# Mutating a nanobody against a DUF86 domain-containing protein

The target is a DUF86 domain-containing protein from Bacillota.

Target sequence: MVNKDVLRKKVQYIEANLEKLAYLKQLSSQEFIEDFRNIETAKHLLQVSIEAMLDISNHIIARNRWGTPDKSADSIRLLREKGYFSEAEEELFTKMIKFRNRVVDLYHDINEKEVYKILQENLQDFSRFLKSIAKNNFSNPQK

Starting nanobody, numbered sequentially along the chain: EVQLVESGGGVVQPGGSLRLSCVASRITISGRFMAWYRQTPGNQRDWLATILSGGTTAYADSVKGRFTVSRDNAKNTVYLQMNSLRPEDTALYYCRDDFDDYWGQGTLVTVSS

The two are predicted to dock like this:
Amino acid sequence: MVNKDVLRKKVQYIEANLEKLAYLKQLSSQEFIEDFRNIETAKHLLQVSIEAMLDISNHIIARNRWGTPDKSADSIRLLREKGYFSEAEEELFTKMIKFRNRVVDLYHDINEKEVYKILQENLQDFSRFLKSIAKNNFSNPQK
Amino acid sequence: EVQLVESGGGVVQPGGSLRLSCVASRITISGRFMAWYRQTPGNQRDWLATILSGGTTAYADSVKGRFTVSRDNAKNTVYLQMNSLRPEDTALYYCRDDFDDYWGQGTLVTVSS
């Protein structure tokens, strides 16, 4: 049985991070690039928010006994198969995981223009993930 | 103890609109996930909408596009704006806090032609 307290705390963590990322989104490209703190904060918040998405996904899969994912993308595919996500959403979340892996493995190769583009175009992907969690795990009296 | 009090129900013609309110006491809804359900006699409560603490919303397919959930944390209140109402929306409407399994008394919505 899914532990709703664990899910709630991780959802709230993503929400708090999104609020900070939304502040950074409001900066112009020049303002964002001029201060290394903006770039480092954005990279970190994106990384840990994606990690929280994976933690949520793995918790749901484990508590429902829906399989044993070998890779991070396996968790997203399993949830898609259970109706959490469309194929298009799975593709978006898989790209987020690949970005997180690059941040972890190749930190210095990720440039500020790429990060700024993600802030402008992709923060709603976190919201798409959270909508699915709300619909599937916070929609029934439960457990 | 936590209390959730729904209001704003009434009788409305098909195509009409109503706005329901859910005022919470003994908890602050800030930081909580709140949801709306409805129930007809002899049936289980149907989930309609959830709003997460950061404002992300999700809807049941039957009401998506017609109903909007929102929150006002300063007033400790959750709202359900219901547009384009249909006779099948006739039900007793409840709000719920995701942490507690408490349900209010509900507010009755009747959509009659």
């Amino acid at each position: 049985m899914v532990n709703k307290d664990v899910l709630r705390k991780k959802v709230q963590y993503i929400e708090a991070n999104l609020e900070k990322l939304a502040y950074l989104k409001q900066l112009s490209s020049q303002e964002f690039i001029e201060d290394f703190r903006n770039i480092e904060t954005a990279k970190h918040l994106l990384q840990v928010s994606i990690e929280a998405m994976l933690d949520i996904s793995n918790h749901i899969i484990a508590r429902n006994r829906w399989g044993t994912p070998d890779k991070s993308a396996d968790s997203i595919r399993l949830l898609r198969e259970k109706g959490y996500f469309s194929e298009a959403e799975e593709e978006l979340f898989t790209k987020m995981i690949k970005f997180r892996n690059r941040v972890v493995d190749l930190y210095h190769d990720i440039n500020e223009k790429e990060v700024y583009k993600i802030l402008q175009e992709n923060l709603q992907d976190f919201s798409r993930f959270l909508k699915s969690i709300a619909k599937n795990n916070f929609s029934n009296p439960q457990k | 103890e936590v209390q959730l009090v729904e209001s704003g129900g009434g009788v409305v013609q098909p195509g009409g609109s109503l706005r329901l309110s859910c005022v919470a006491s003994r908890i602050t809804i800030s930081g909580r996930f709140m949801a709306w359900y409805r129930q007809t006699p002899g049936n289980q409560r149907d989930w309609l909408a959830t709003i997460l603490s950061g404002g992300t919303t999700a809807y049941a397919d039957s009401v998506k596009g017609r109903f909007t959930v929102s929150r006002d944390n300063a007033k400790n209140t959750v709202y359900l704006q219901m547009n384009s109402l249909r006779p099948e929306d006739t039900a007793l409407y409840y709000c719920r806090d995701d942490f507690d399994d408490y349900w209010g008394q509900g507010t009755l919505v009747t959509v009659s032609s």

All structures, and all judgments of whether binding rises, falls or holds, are computed rather than measured.

Step 1. The nanobody takes three mutations: F to M at position 33, S to A at position 53 and A to G at position 58. The result is a far poorer predicted binder than the starting design, which remains the baseline. Originally, F33 in CDR1 lies against target R8, V11, Q12 and F138, while in CDR2 S53 hydrogen-bonds to target E15 and A58 rests on A134 and K135. The variant cannot be placed reliably. Losing a ring, a hydroxyl and a methyl together may strip away too much, but their effects cannot be separated.

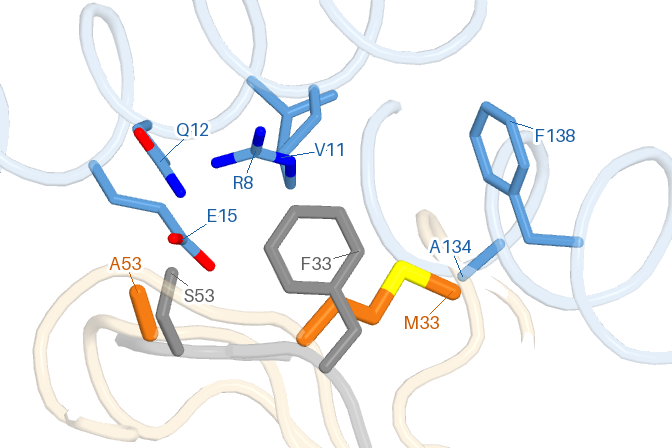
F to M at position 33 and S to A at position 53, near target R8, Q12, E15 and F138, with old side chains gray, new ones orange and target residues blue. Only one of the repeated predictions is pictured each time, with dashes for its possible hydrogen bonds; the text follows the consensus of the predictions, so the two can differ.

Step 2. With D to N at position 101, in CDR3, the nanobody is expected to be a stronger binder and becomes the baseline. D101 only grazes target P141, and N101 has no lasting contact with the target. The mutation removes a negative charge, but the contacts do not explain the gain.

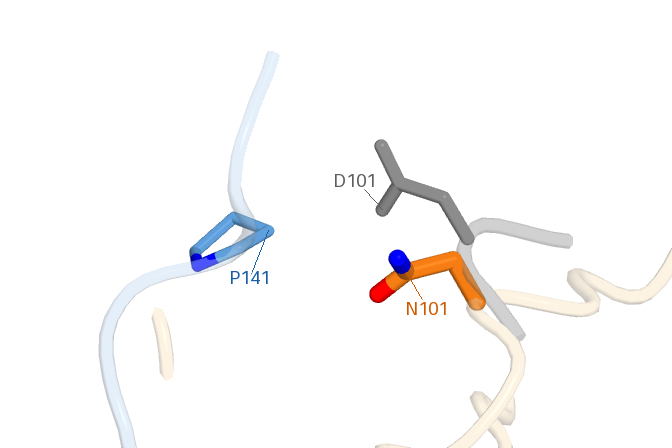
D to N at position 101, beside target P141.

Step 3. T to A at position 57, in CDR2, gives a better predicted binder, and the mutation is kept. Both residues merely brush target K131, but the neighboring binder residue A58 now settles against that lysine. Removing the branched side chain may help indirectly, by letting this stretch sit more snugly.

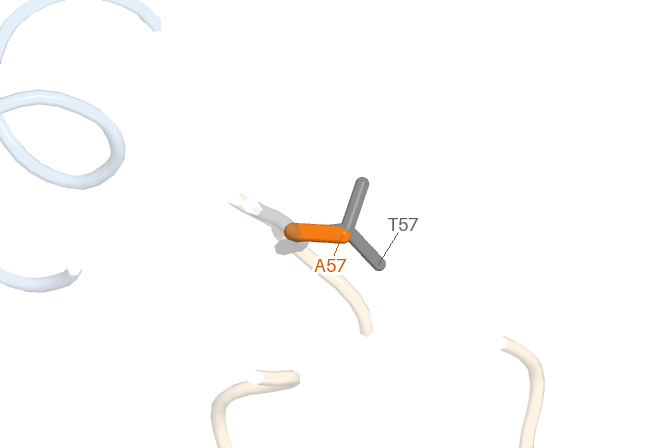
T to A at position 57, with no target residue near enough to be shown.

Step 4. G to R at position 54 and T to I at position 56, in CDR2, come with F to K at position 99, in CDR3. By the model, this design is more likely to bind, and it becomes the baseline. R54 keeps the glycine's backbone hydrogen bond to target E15, lies along E15, A16 and E19, and forms a salt bridge with E19. I56 retains the contacts with target L130 and K131 and reaches S127, plausibly a good nonpolar fit. K99 leans on target R8, as the phenylalanine did. Elsewhere, binder S53 trades a hydrogen bond to E15 for one to Q12, and binder D98 loses a backbone bond to R8. No single mutation can be given the credit.

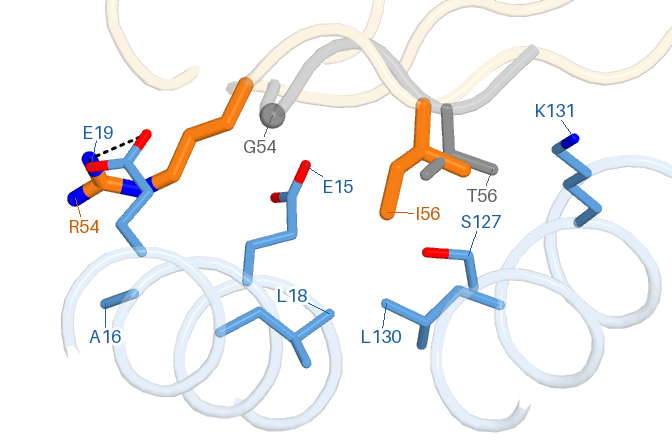
G to R at position 54 and T to I at position 56, with target E15, E19, S127, L130 and K131.

Step 5. L to Y at position 52, in CDR2, leaves predicted binding about level, and the baseline stays. L52 sits among target V11, E15, L130 and A134. Tyrosine keeps these neighbors, reaches F138 and hydrogen-bonds to the backbone of L130 and A134. However, binder I56 loses target S127, and binder A58 loses A134 and K135. The ring seems to fit at its neighbors' expense.

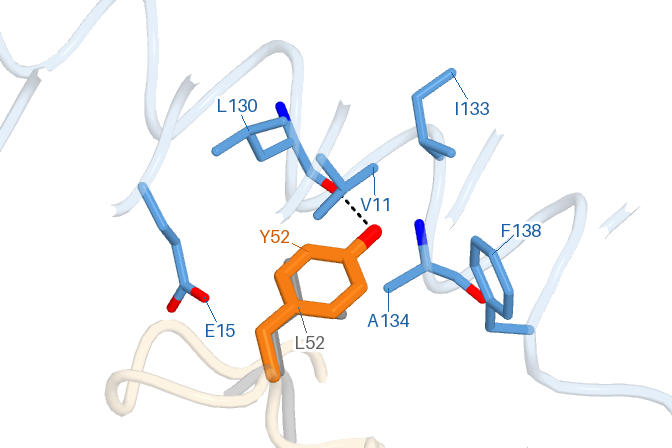
L to Y at position 52, among target V11, E15, L130, A134 and F138.

Step 6. After T to Y at position 50, in CDR2, the nanobody is expected to be a weaker binder, so threonine stays. T50 hydrogen-bonds to the backbone of target F138. Tyrosine gives up that bond to lie against A134, F138 and S139, while binder L52 and A58 lose A134 and binder I56 loses L130. The bulky ring probably wedges CDR2 away from the helix.

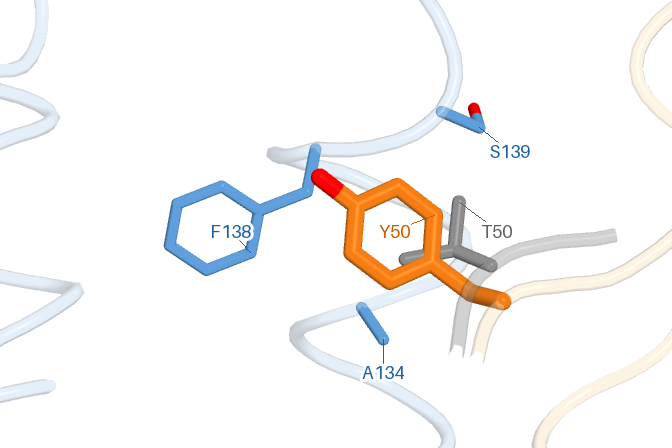
T to Y at position 50, facing target A134, F138 and S139.

Step 7. The mutations are L to E at position 52, I to Y at position 56 and R to W at position 96. The design is far less likely to bind, by the model, and is dropped. E52 puts a carboxylate among nonpolar target residues V11, L130 and A134, close to the like charge of E15. Y56 exchanges target K131 for E15 and L18. In CDR3, W96 removes the arginine's charge from beside target K4, keeps P141 and adds F138. The glutamate is the likeliest culprit, though it is not tested alone.

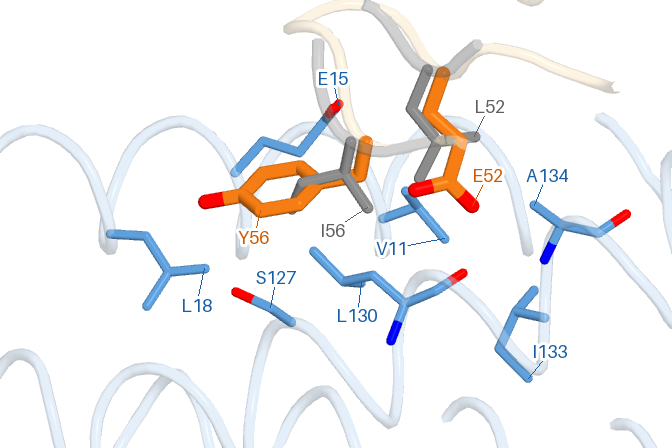
L to E at position 52 and I to Y at position 56, near target V11, E15, L18 and L130.

Step 8. Combining S to D at position 53, R to F at position 54 and R to F at position 96 gives a comparable predicted binder, so the baseline holds. D53 loses the hydrogen bond to target Q12 and F54 the salt bridge to E19, but both keep their backbone bonds to E15. F96 still touches target P141, without the like charge near K4. These changes may offset one another, or each may matter little.

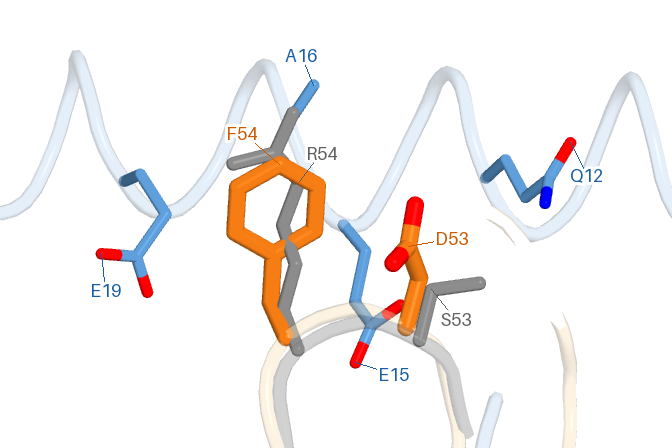
S to D at position 53 and R to F at position 54, along target Q12, E15, A16 and E19.

Step 9. F to Y at position 33, L to W at position 52 and R to K at position 54 yield a much poorer predicted binder, which is set aside. Y33 keeps only target R8, losing V11, Q12 and F138. W52 extends to target I133 and F138 and bonds to the L130 backbone, but binder T50 loses its bond to F138. K54 preserves the salt bridge to target E19. Two enlarged aromatic side chains may be competing for the space around V11 and F138, though neither is isolated.

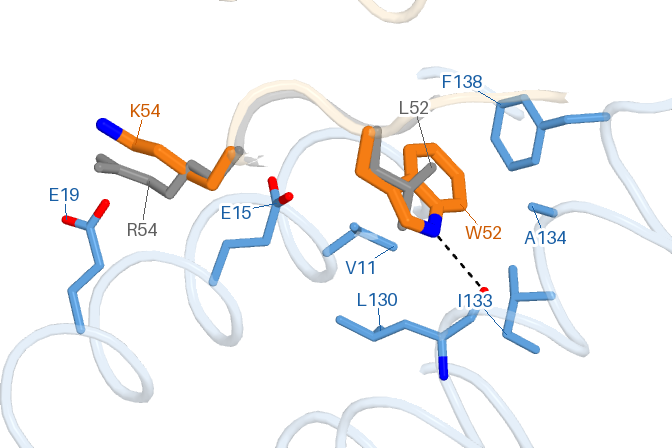
L to W at position 52 and R to K at position 54, with target V11, E15, E19, I133 and F138.

Step 10. With S to L at position 53, R to K at position 54 and I to L at position 56, the nanobody is expected to be a weaker binder, and the baseline stands. L53 touches target Q12 but cannot replace the serine's hydrogen bond, and binder G31 loses its own bond to Q12. K54 keeps the E19 salt bridge, and L56 has the same partners as isoleucine. Binder L52 also loses target L130, and binder D98 its salt bridge to K4. Since the aspartate in step 8 also forfeits the Q12 bond, that loss alone seems insufficient; leucine's bulk may contribute.

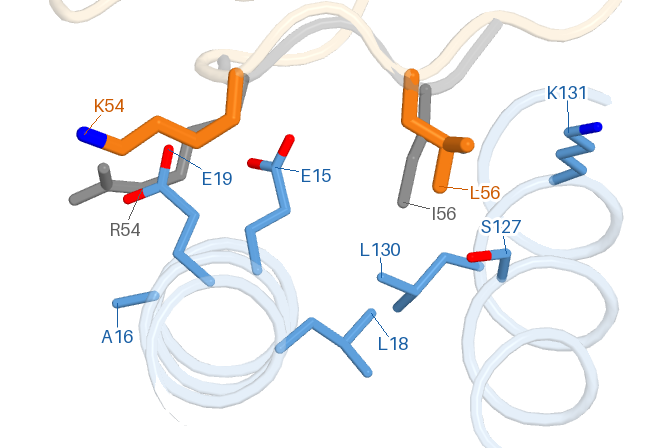
R to K at position 54 and I to L at position 56, near target E15, E19, S127, L130 and K131.

Step 11. L to R at position 52 makes the nanobody far less likely to bind, by the model, so leucine is retained. No dependable complex emerges. Although target E15 offers an opposite charge nearby, the patch formed by V11, L130 and A134 is nonpolar and probably cannot bury a charged group. That reading also fits the glutamate in step 7.

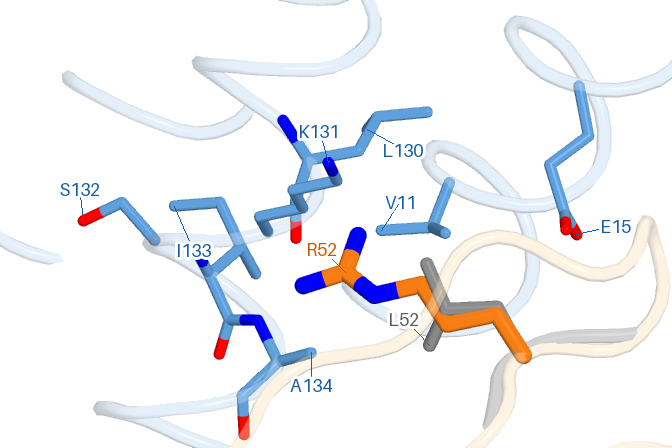
L to R at position 52, overlaid on the baseline's pose among target V11, E15, L130 and A134.

Step 12. The mutations are F to D at position 33, R to P at position 54 and D to E at position 98. This far poorer predicted binder is not carried forward. Its placement is uncertain, so only the old contacts offer clues. Aspartate removes the ring lying against target V11 and F138, proline lacks the backbone NH that probably bonds to E15, and glutamate lengthens a side chain paired with K4 and R8. Any of these could contribute.

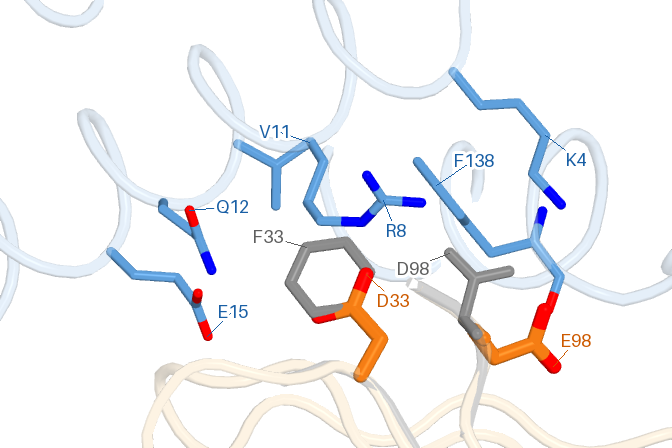
F to D at position 33 and D to E at position 98, overlaid on the baseline's pose near target K4, R8, V11 and F138.

Step 13. G to Y at position 31, in CDR1, is expected to bind about as well as the baseline and is not adopted. Both residues hydrogen-bond to target Q12 through their backbone, and the ring finds no partner of its own.

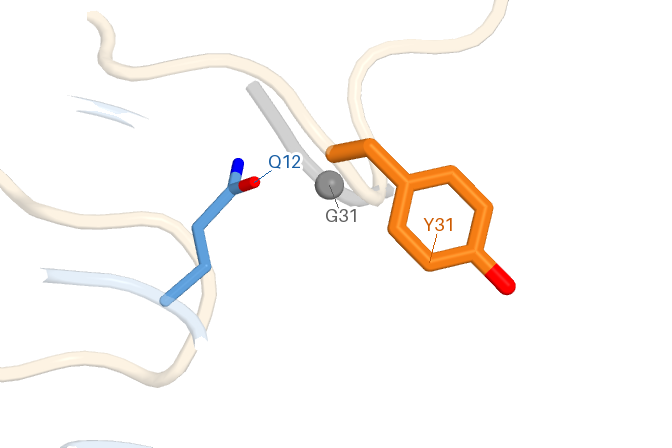
G to Y at position 31, beside target Q12.

Step 14. R to L at position 54 makes little difference to predicted binding, and arginine stays. Leucine loses the salt bridge to target E19 and the contact with A16, but keeps the backbone bond to E15 and still lies against E15 and E19. The salt bridge therefore appears dispensable.

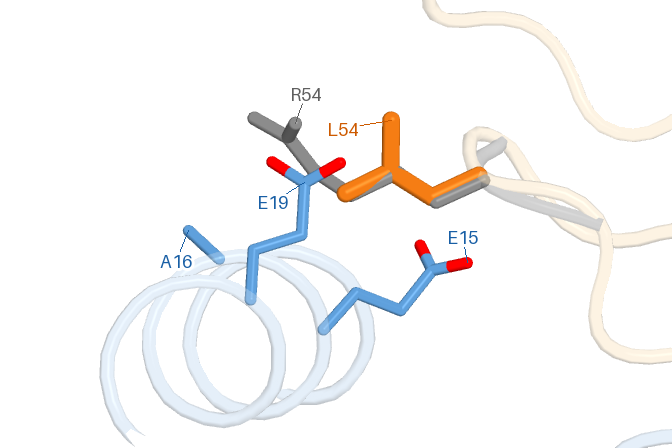
R to L at position 54, facing target E15, A16 and E19.

Step 15. R to T at position 54 produces an equivalent predicted binder, leaving the baseline in place. Threonine keeps the backbone bond to target E15 and adds a side-chain bond to it, and binder S53 also gains a bond to E15. These may compensate for the lost salt bridge, although leucine fares as well without them.

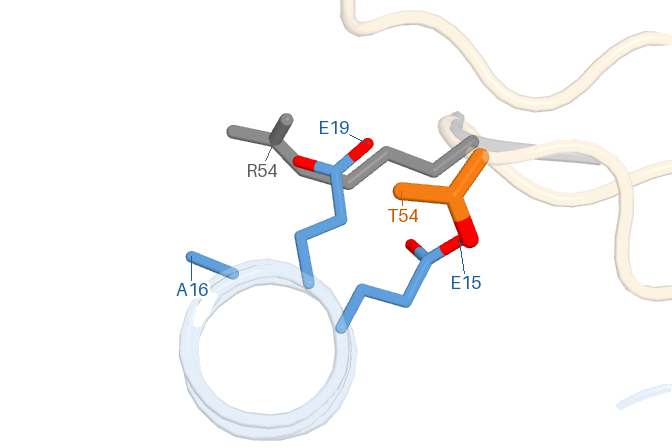
R to T at position 54, next to target E15, A16 and E19.

The best design is the one from step 4, carrying R54, I56, A57, K99 and N101. It is expected to be a far stronger binder than the starting nanobody, and its interface is modelled with confidence.

Final sequence: EVQLVESGGGVVQPGGSLRLSCVASRITISGRFMAWYRQTPGNQRDWLATILSRGIAAYADSVKGRFTVSRDNAKNTVYLQMNSLRPEDTALYYCRDDKDNYWGQGTLVTVSS

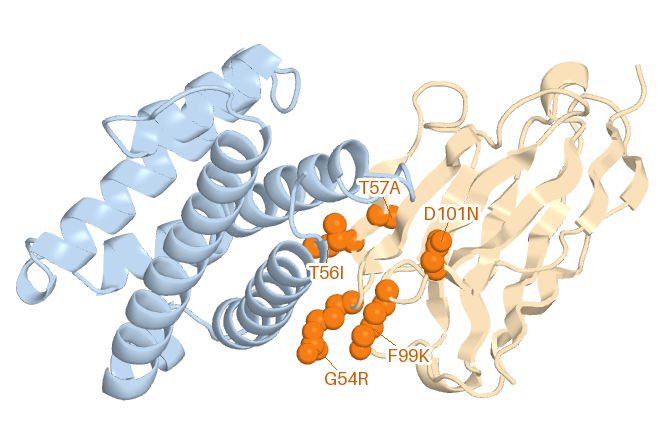
The final complex, with the target pale blue, the binder pale orange and the side chains that differ from the start as orange spheres.

The predictions favor a binder that covers the target's nonpolar patch of V11, L130, A134 and F138 without crowding it. That means an uncharged residue at binder position 52, leucine or tyrosine, with a small hydrogen-bonding threonine at 50 and isoleucine at 56 alongside. Phenylalanine at 33 is worth keeping, although it is only ever replaced in combination. Binder positions 31, 53 and 54 hold target Q12 and E15 largely through their backbone, and position 54 accepts charged, polar or nonpolar side chains.

Around this center, the favored design pairs binder D98 with target K4 and R8, and binder D61 with K135. Its framework residues Y37, W47 and W103 support the target loop at S139 and P141, though no step changes them. Alanine at 57 and asparagine at 101 each improve predicted binding with little direct contact. The predictions argue against charge at 52 and bulk at 50 and, less certainly, against proline at 54 or enlarging 33 and 52 together.